Engineer: The target is a TfoX N-terminal domain-containing protein from Actinomycetes, possibly just one domain: MTARVAPDPAQAELLDRLRSALEDRHPREVRMFGGISFMIDGRMIAAARRHGELLLRIDPANSERLLGEPFAQPARMGPSRTMERSWIAVNPEGLTGQRLIEWLAQALSFHAAQASLREQHSPVEQ

The starting antibody Fv, with heavy (HC) and light (LC) chains each numbered sequentially, is: VH: EVQLVESGGGLVQPKGSLKLSCAASGFTFKYHSMNWVRQAPGKGLEWVARIGAEIKSYVTYYADSVKDRFTISRDDSQSMLYLQMNNLKTEDTAMYYCVREGWEYWGQGTSVTVSS VL: DIQMTQSPASLSASVGETVTITCRASGNIKNVLAWFQQKQGKSPQLLVYNGNTLQDGVPSRFSGSGSGTQYSLKINSLQPEDFGSYYCQHNYQFPWTFGGGTKLEIK

Computed backbone of the complex, before any changes:
């Protein structure tokens, strides 16, 4: 049996912080997007990636402004692929103190807006 | 390994006070919300209080049965959880457990007896 | 406040039998429900969380099910080490209440 890779300390710390920050939203944790993703109502809010990188799904209308923040960059899937404008990655240096909750507020606000739009237009079968 | 060790229990008279402690180790304490849960002799489990992690701004919650008499607090630099219990009543007699958020880690408990 | 009504309060069963313990919530808790085992003289141990997810290290003879307001813990092929008390708890919203408990006695 191949030994499992030991947990990345920075990723483990981010996981602990995300679990506490989101505890009252009851997210489900799913291995996805190169890390552990926190899902609310079937949609991803944030993920803890290796080395403590936070992946967020945000309103693409805010992408240019948010990418101007320190330690934020366009999200990548692997070394050569940049994800869509709604995805931002933030390095651990940008997540100290209350900065993590500020970033999560961006993702939660987008999630809430998306849920509101779905209610207005009724569920679409796919 | 994660460990939670309660202390400070004992025998106390009604209307008295007692302060419980829980020493935490094996994890980064300040990242976790913490709970006190109690169990009266021969009875079920009762949640008593919760204090949020640093990221939750240390928000506190209390069961109605202990509100305004008990105060939950924490010292993240010492990895300590506390429960200050004032105006104790005989119905507060119980084993008191320190419990980390997620409910998977419980201490061994500390016994509090409120009796004349 | 969401109240948890657990039944039965006590249950006797033989080794090898299958038993089911139930919890009813007074409001929808959206599967945010845990089950605990407490052996005499020891701290509670988490068995199941989120209604149906088994905690690591818990034998597969334990299973949780349910949704909305109705939840169950099933123990297949009961073993001697399974006797003790069982509690449900919702962690959906303040206050985080427990069921009254079920004492499982092995005949």
């Amino acid at each position: 049996m191949t030994a499992r890779v030991a947990p990345d300390p920075a990723q483990a710390e981010l996981l602990d912080r995300l679990r506490s920050a989101l505890e009252d939203r009851h997210p489900r944790e799913v291995r996805m997007f190169g890390g552990i993703s926190f899902m609310i109502d079937g949609r991803m809010i944030a993920a803890a990636r290796r080395h403590g990188e936070l992946l967020l799904r945000i309103d693409p209308a805010n992408s240019e402004r948010l990418l101007g923040e320190p330690f934020a960059q366009p999200a990548r899937m692997g070394p050569s692929r940049t994800m869509e404008r709604s995805w931002i990655a933030v390095n651990p240096e940008g997540l100290t103190g209350q900065r993590l909750i500020e970033w999560l507020a961006q993702a939660l606000s987008f999630h809430a807006a998306q849920a509101s739009l779905r209610e207005q237009h009724s569920p679409v079968e796919q | 390994e994660v460990q939670l060790v309660e202390s400070g229990g004992g025998l106390v008279q009604p209307k008295g006070s007692l302060k419980l402690s829980c020493a935490a180790s094996g994890f980064t304490f300040k990242y976790h919300s913490m709970n006190w849960v109690r169990q009266a002799p021969g009875k079920g489990l009762e949640w008593v209080a919760r204090i949020g992690a640093e990221i939750k701004s240390y928000v506190t919650y209390y069961a109605d049965s202990v509100k305004d008499r008990f105060t939950i607090s924490r010292d993240d630099s010492q990895s300590m959880l506390y429960l200050q219990m004032n105006n104790l009543k005989t119905e507060d007699t119980a084993m008191y457990y320190c419990v980390r958020e997620g409910w998977e880690y419980w201490g061994q408990g500390t016994s509090v007896t409120v009796s004349s | 406040d969401i109240q948890m009504t657990q039944s039965p309060a006590s249950l006797s069963a033989s080794v090898g039998e299958t038993v089911t313990i139930t919890c009813r919530a007074s409001g929808n808790i959206k599967n945010v429900l845990a089950w605990f085992q407490q052996k005499q003289g020891k701290s509670p141990q988490l068995l199941v969380y989120n209604g149906n997810t088994l905690q690591d290290g818990v034998p597969s003879r334990f299973s949780g099910s349910g949704s909305g307001t109705q939840y169950s813990l099933k123990i297949n092929s009961l073993q001697p080490e399974d006797f003790g008390s069982y509690y449900c708890q919702h962690n959906y919203q303040f206050p985080w209440t427990f069921g009254g408990g079920t004492k499982l006695e092995i005949k």

Analyst: Every structure and change in binding here is computed, not measured.

Engineer: Quick sanity check on S to Q at HC position 57, where the serine has no steady target contact: gain, loss, or wash?

Analyst: A predicted gain, so it carries forward. Q57 packs against and hydrogen-bonds to target Q98, probably because the longer side chain spans a gap serine cannot.

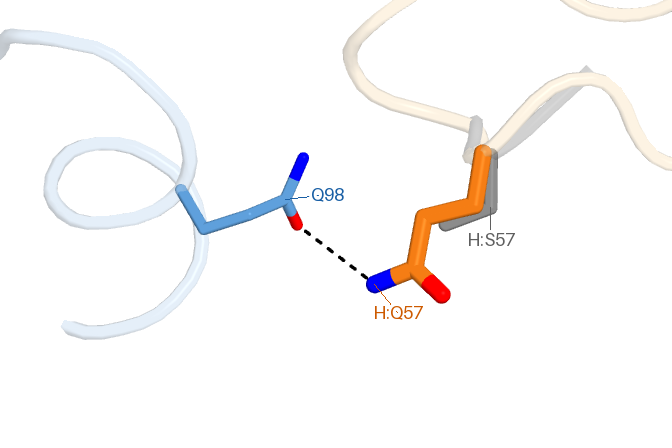
S to Q at HC position 57 with target Q98, showing the old side chain in gray, the new in orange and the target in blue. In every panel, a dashed line is a polar contact in that particular model; some don't hold up in repeat predictions, and the text doesn't count them.

Engineer: HC I55 packs against target S20, A21, L100 and I101. Does I to V at position 55 weaken binding?

Analyst: Yes, predicted binding is weaker than for the best design so far. Valine loses L100, although HC S33 gains a hydrogen bond to target S20 and HC K56 picks up A21. This largely hydrophobic patch seems to need isoleucine's extra carbon.

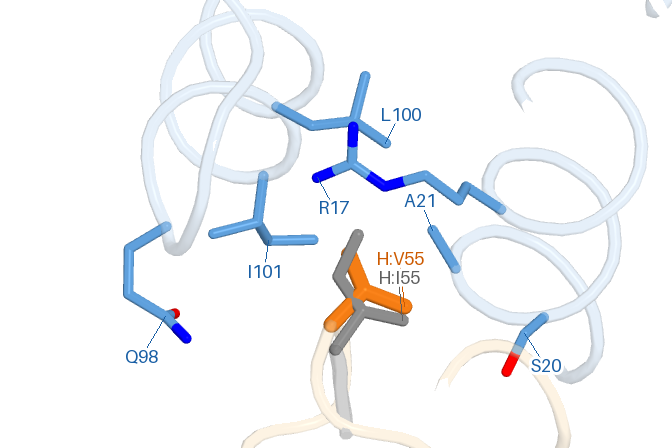
I to V at HC position 55, with target S20, A21, L100 and I101.

Engineer: LC N91 makes a backbone hydrogen bond to target H26. What's the binding outcome of N to F at position 91?

Analyst: A predicted reduction. The backbone bond survives, but neighboring LC Y92 stops packing against H26. The bulky ring may disturb the loop.

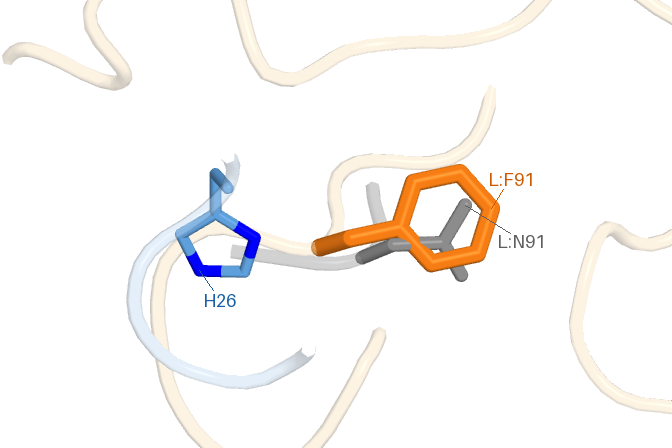
N to F at LC position 91, with target H26.

Engineer: How would binding shift with both I to S at HC position 55 and Y to F at LC position 92? I55 covers that hydrophobic patch, and Y92 meets target H26 through packing and a backbone hydrogen bond.

Analyst: It is predicted to weaken sharply, with no reliable bound structure. Losing hydrophobic bulk at 55 is a plausible cause, given the valine result, but the two substitutions cannot be separated.

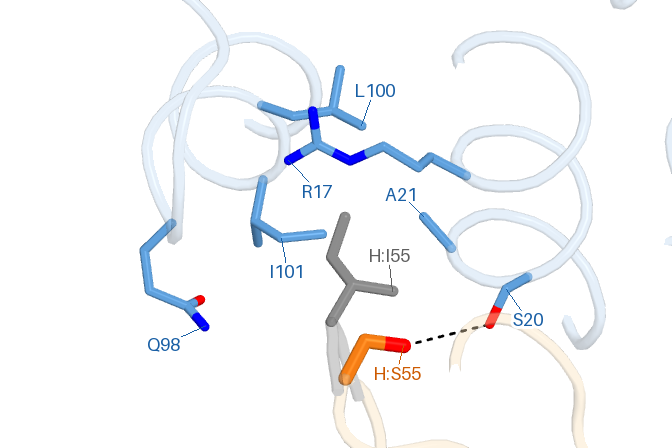
I to S at HC position 55, with target S20, A21, L100 and I101.

Engineer: HC E101 packs against and hydrogen-bonds to target S20, close to target E23. Is the design with E to Q at position 101 a stronger binder?

Analyst: Yes, stronger in the predictions, and it becomes the best design so far. Glutamine keeps both S20 interactions. It has nearly glutamate's shape without the charge, so it probably relieves repulsion from E23.

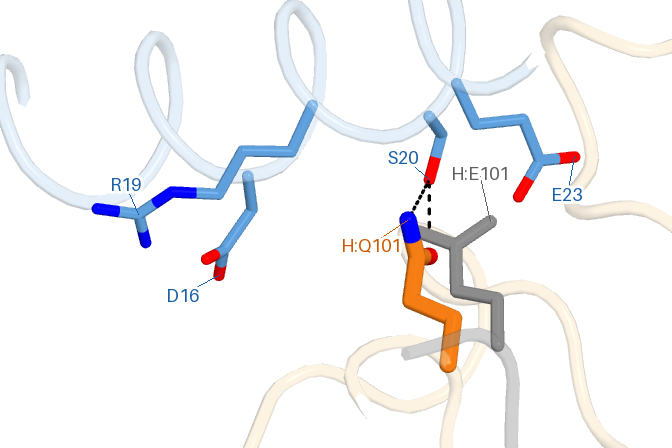
E to Q at HC position 101, with target S20 and E23.

Engineer: HC K56 lies against target S20 and E23 and forms a salt bridge with D24. K to F at position 56: gain, loss, or wash?

Analyst: A large predicted loss, leaving the binder's placement uncertain. Phenylalanine cannot form the salt bridge, and a nonpolar ring likely suits this acidic stretch of helix poorly.

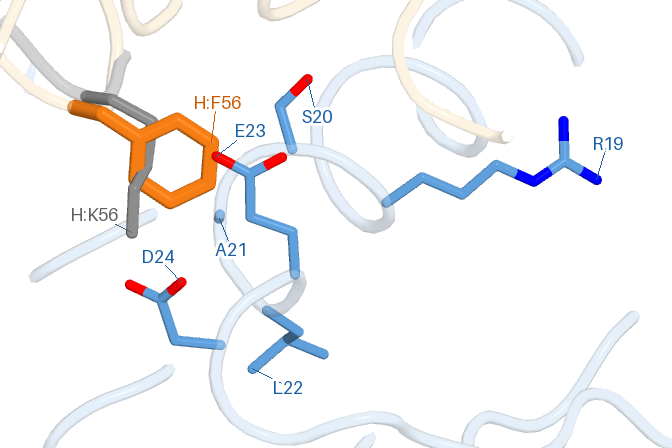
K to F at HC position 56, laid onto the earlier design's pose, with target S20, E23 and D24.

Engineer: LC Y49, in the framework, only grazes target M1. Does Y to F at position 49 make a weaker binder?

Analyst: Not weaker, just equivalent in the predictions, so Y49 stays. F49 has no lasting target contact, suggesting that the hydroxyl adds little. HC H32 also loses its hydrogen bond to target D16, at no evident cost.

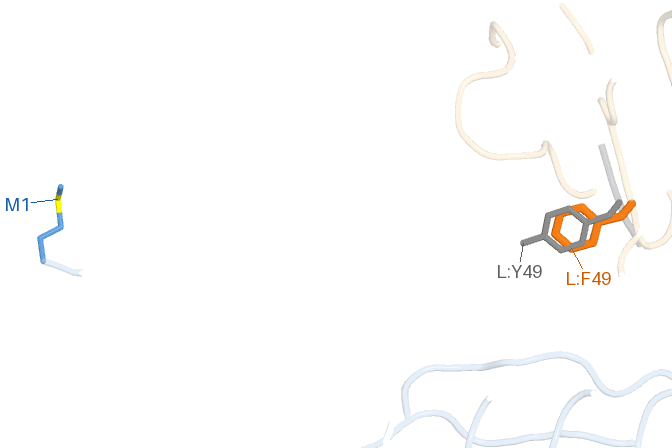
Y to F at LC position 49, with target M1.

Engineer: In the best design so far, HC H32 both packs against and hydrogen-bonds to target D16. What comes of H to W at position 32?

Analyst: A large predicted reduction. Tryptophan still touches D16, but without the hydrogen bond. HC Q101 also loses its bond to target S20 and now touches E23, so the larger ring may be unsettling nearby residues.

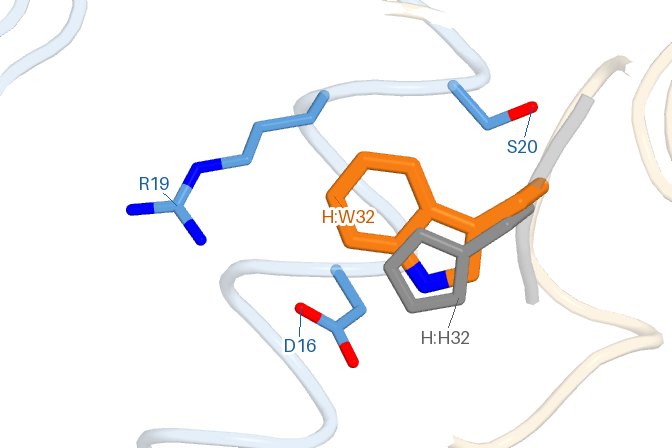
H to W at HC position 32, with target D16, R19 and S20.

Engineer: LC N50 rests against target R28 and makes a backbone hydrogen bond to it. How would binding shift with N to M at position 50?

Analyst: It is not expected to shift, so the substitution is dropped. Methionine keeps both interactions and also reaches target H26, but that extra packing apparently adds little.

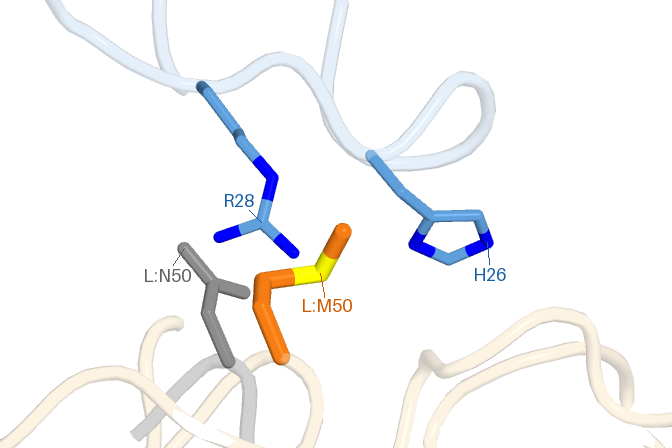
N to M at LC position 50, with target H26 and R28.

Engineer: Is the design with G to R at HC position 102 and N to Y at LC position 50 a stronger binder? G102 has no stable target contact, and N50 has those R28 interactions.

Analyst: Yes, it is predicted to be stronger, and both carry forward. R102 forms a salt bridge with target E29 and packs against R19, despite their like charges. Y50 lies against target H26, P27 and R28 and hydrogen-bonds to P27's backbone. Either the new charge pair or the broader packing could be responsible.

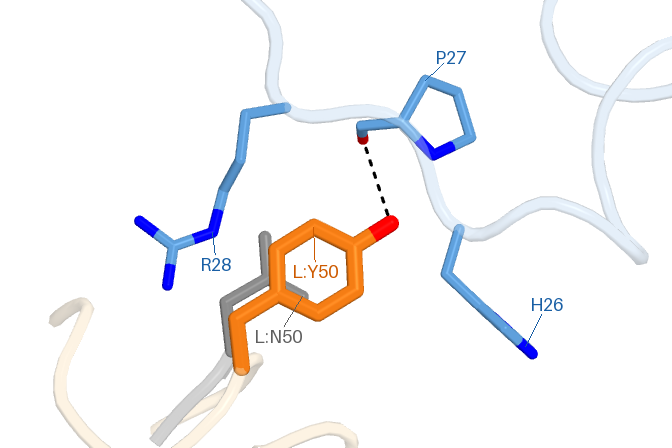
N to Y at LC position 50, with target H26, P27 and R28.

Engineer: With LC Y50 touching those three residues, is Y to F at position 50 a gain, loss, or wash?

Analyst: A predicted wash, so tyrosine stays. Phenylalanine keeps H26 and R28 but loses P27, while HC H32 stops packing against target D16. The hydroxyl's hydrogen bond looks dispensable.

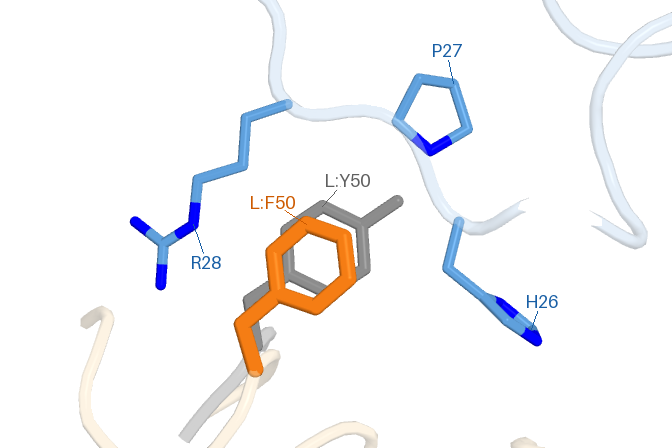
Y to F at LC position 50, with target H26, P27 and R28.

Engineer: LC N91 now only brushes target H26. Does N to D at position 91 weaken binding?

Analyst: No, modelled binding is equivalent, and N91 stays. Aspartate makes the same marginal contact. Its size matches asparagine's, which may explain why it is tolerated where phenylalanine is not.

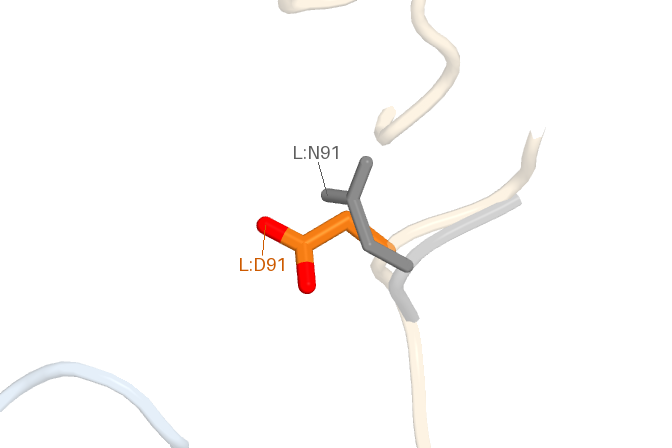
N to D at LC position 91, with no target residue close enough to draw.

Engineer: HC Y31 packs against target E13, D16 and R17, with a backbone hydrogen bond to S20. What's the outcome of Y to R at position 31?

Analyst: No meaningful predicted shift, so it isn't kept. Arginine retains the S20 bond and forms salt bridges with E13 and D16, while R17 now meets HC I55 instead. However, HC H32 loses its D16 contacts and HC Q101 loses a hydrogen bond to target R19's backbone. The gains and losses may cancel.

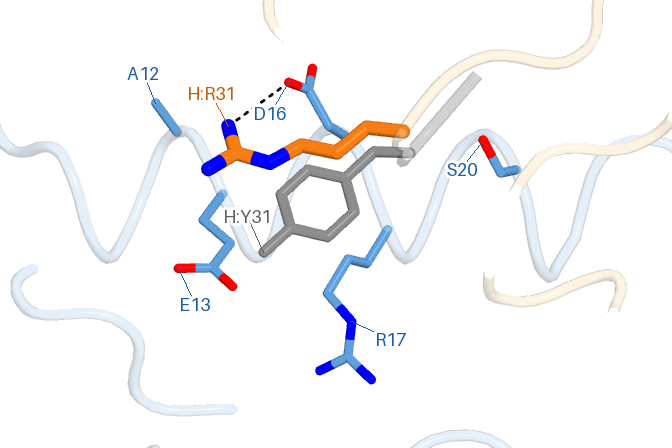
Y to R at HC position 31, with target E13, D16, R17 and S20.

Engineer: LC N52 makes no consistent contact with the target. How would binding shift with N to P at position 52?

Analyst: The prediction is no shift, and N52 remains. Proline makes no steady contact either, and the loop seems to accept its rigidity.

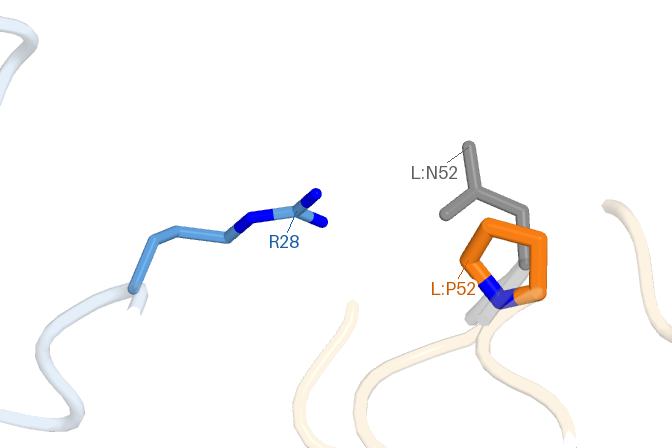
N to P at LC position 52, with target R28.

Engineer: Back to HC Y31, against target E13, D16, R17 and S20. Does Y to F at position 31 give a stronger binder?

Analyst: No, it is expected to bind about as well, so Y31 stays. Phenylalanine preserves the packing and the backbone bond, suggesting that the hydroxyl contributes little.

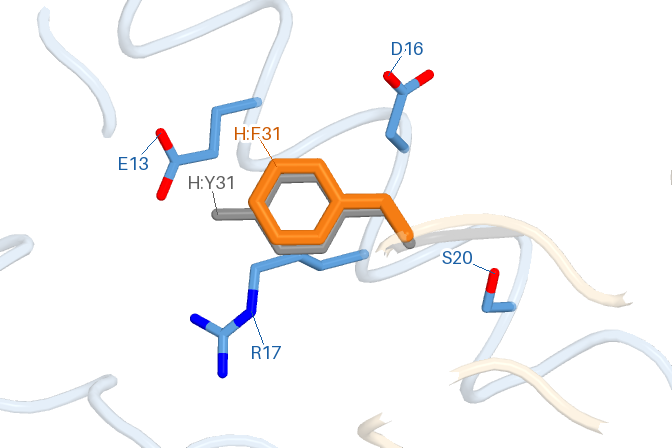
Y to F at HC position 31, with target E13, D16, R17 and S20.

Engineer: HC H32 still packs against and hydrogen-bonds to target D16. With HC R102 and LC Y50 present, is H to W at position 32 a gain, loss, or wash?

Analyst: A predicted loss, though smaller than before. The D16 hydrogen bond goes again, as does HC Q101's bond to target S20. Other designs lose the D16 bond harmlessly, so bulk and the disturbance of Q101 seem the likelier explanation.

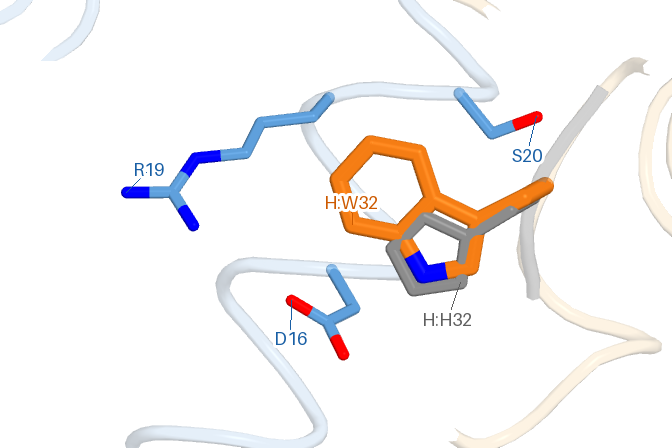
H to W at HC position 32, with target D16, R19 and S20.

Engineer: LC Y50 covers target H26, P27 and R28 and bonds to P27's backbone. Does Y to H at position 50 make a weaker binder?

Analyst: Not weaker, just equivalent as modelled, and tyrosine stays. Histidine touches only R28. This tolerance hints that HC R102 matters more in the earlier pair, though no design tests it alone.

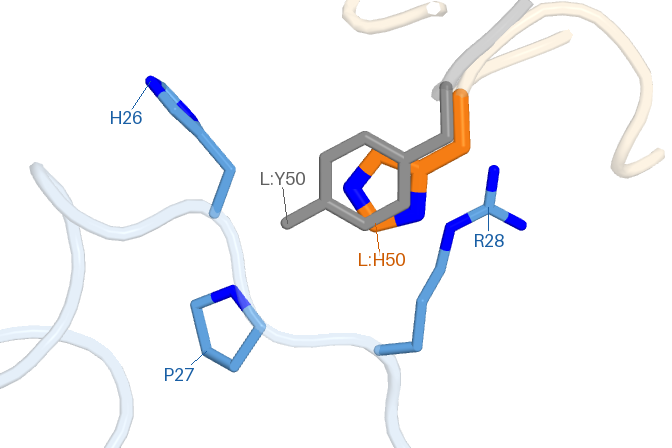
Y to H at LC position 50, with target H26, P27 and R28.

Engineer: Which design is best overall?

Analyst: The one with HC Q57, Q101 and R102 and LC Y50. Its predicted binding is far better than the starting design's, with a confidently modelled interface: VH: EVQLVESGGGLVQPKGSLKLSCAASGFTFKYHSMNWVRQAPGKGLEWVARIGAEIKQYVTYYADSVKDRFTISRDDSQSMLYLQMNNLKTEDTAMYYCVRQRWEYWGQGTSVTVSS VL: DIQMTQSPASLSASVGETVTITCRASGNIKNVLAWFQQKQGKSPQLLVYYGNTLQDGVPSRFSGSGSGTQYSLKINSLQPEDFGSYYCQHNYQFPWTFGGGTKLEIK

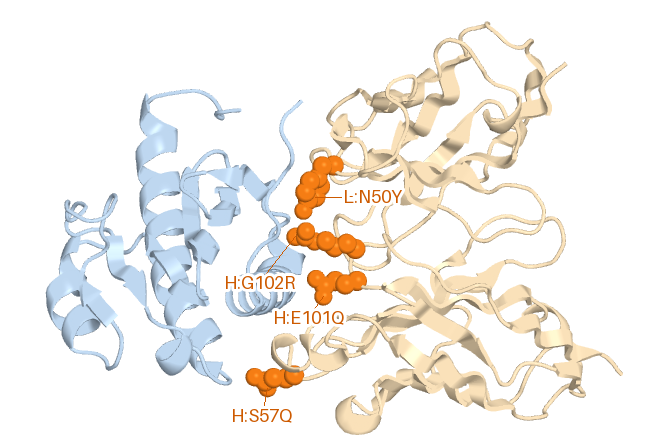
The final complex, with the target pale blue, the binder pale orange and side chains that differ from the start as orange spheres.

Engineer: What does this target want from a binder?

Analyst: The predictions favor positive charges facing its acidic residues: HC R50 at target E23, K56 at D24 and R102 at E29, though R50 is never varied. Near target E23, they favor neutral glutamine at HC 101, bonded to S20, with HC S33 hydrogen-bonding to E23 itself. They also favor isoleucine at HC 55 against target A21, L100 and I101, and histidine at HC 32 beside D16. Glutamine helps at HC 57, although its Q98 contact is not evident in the final complex.

LC V32 and Y92 pack against target H26, while HC 31 and LC 50 accept several side chains. Extra contacts there, even salt bridges, need not improve predicted binding. The predictions argue against a smaller residue at HC 55, an acid at HC 101, and bulky rings at HC 32, HC 56 or LC 91.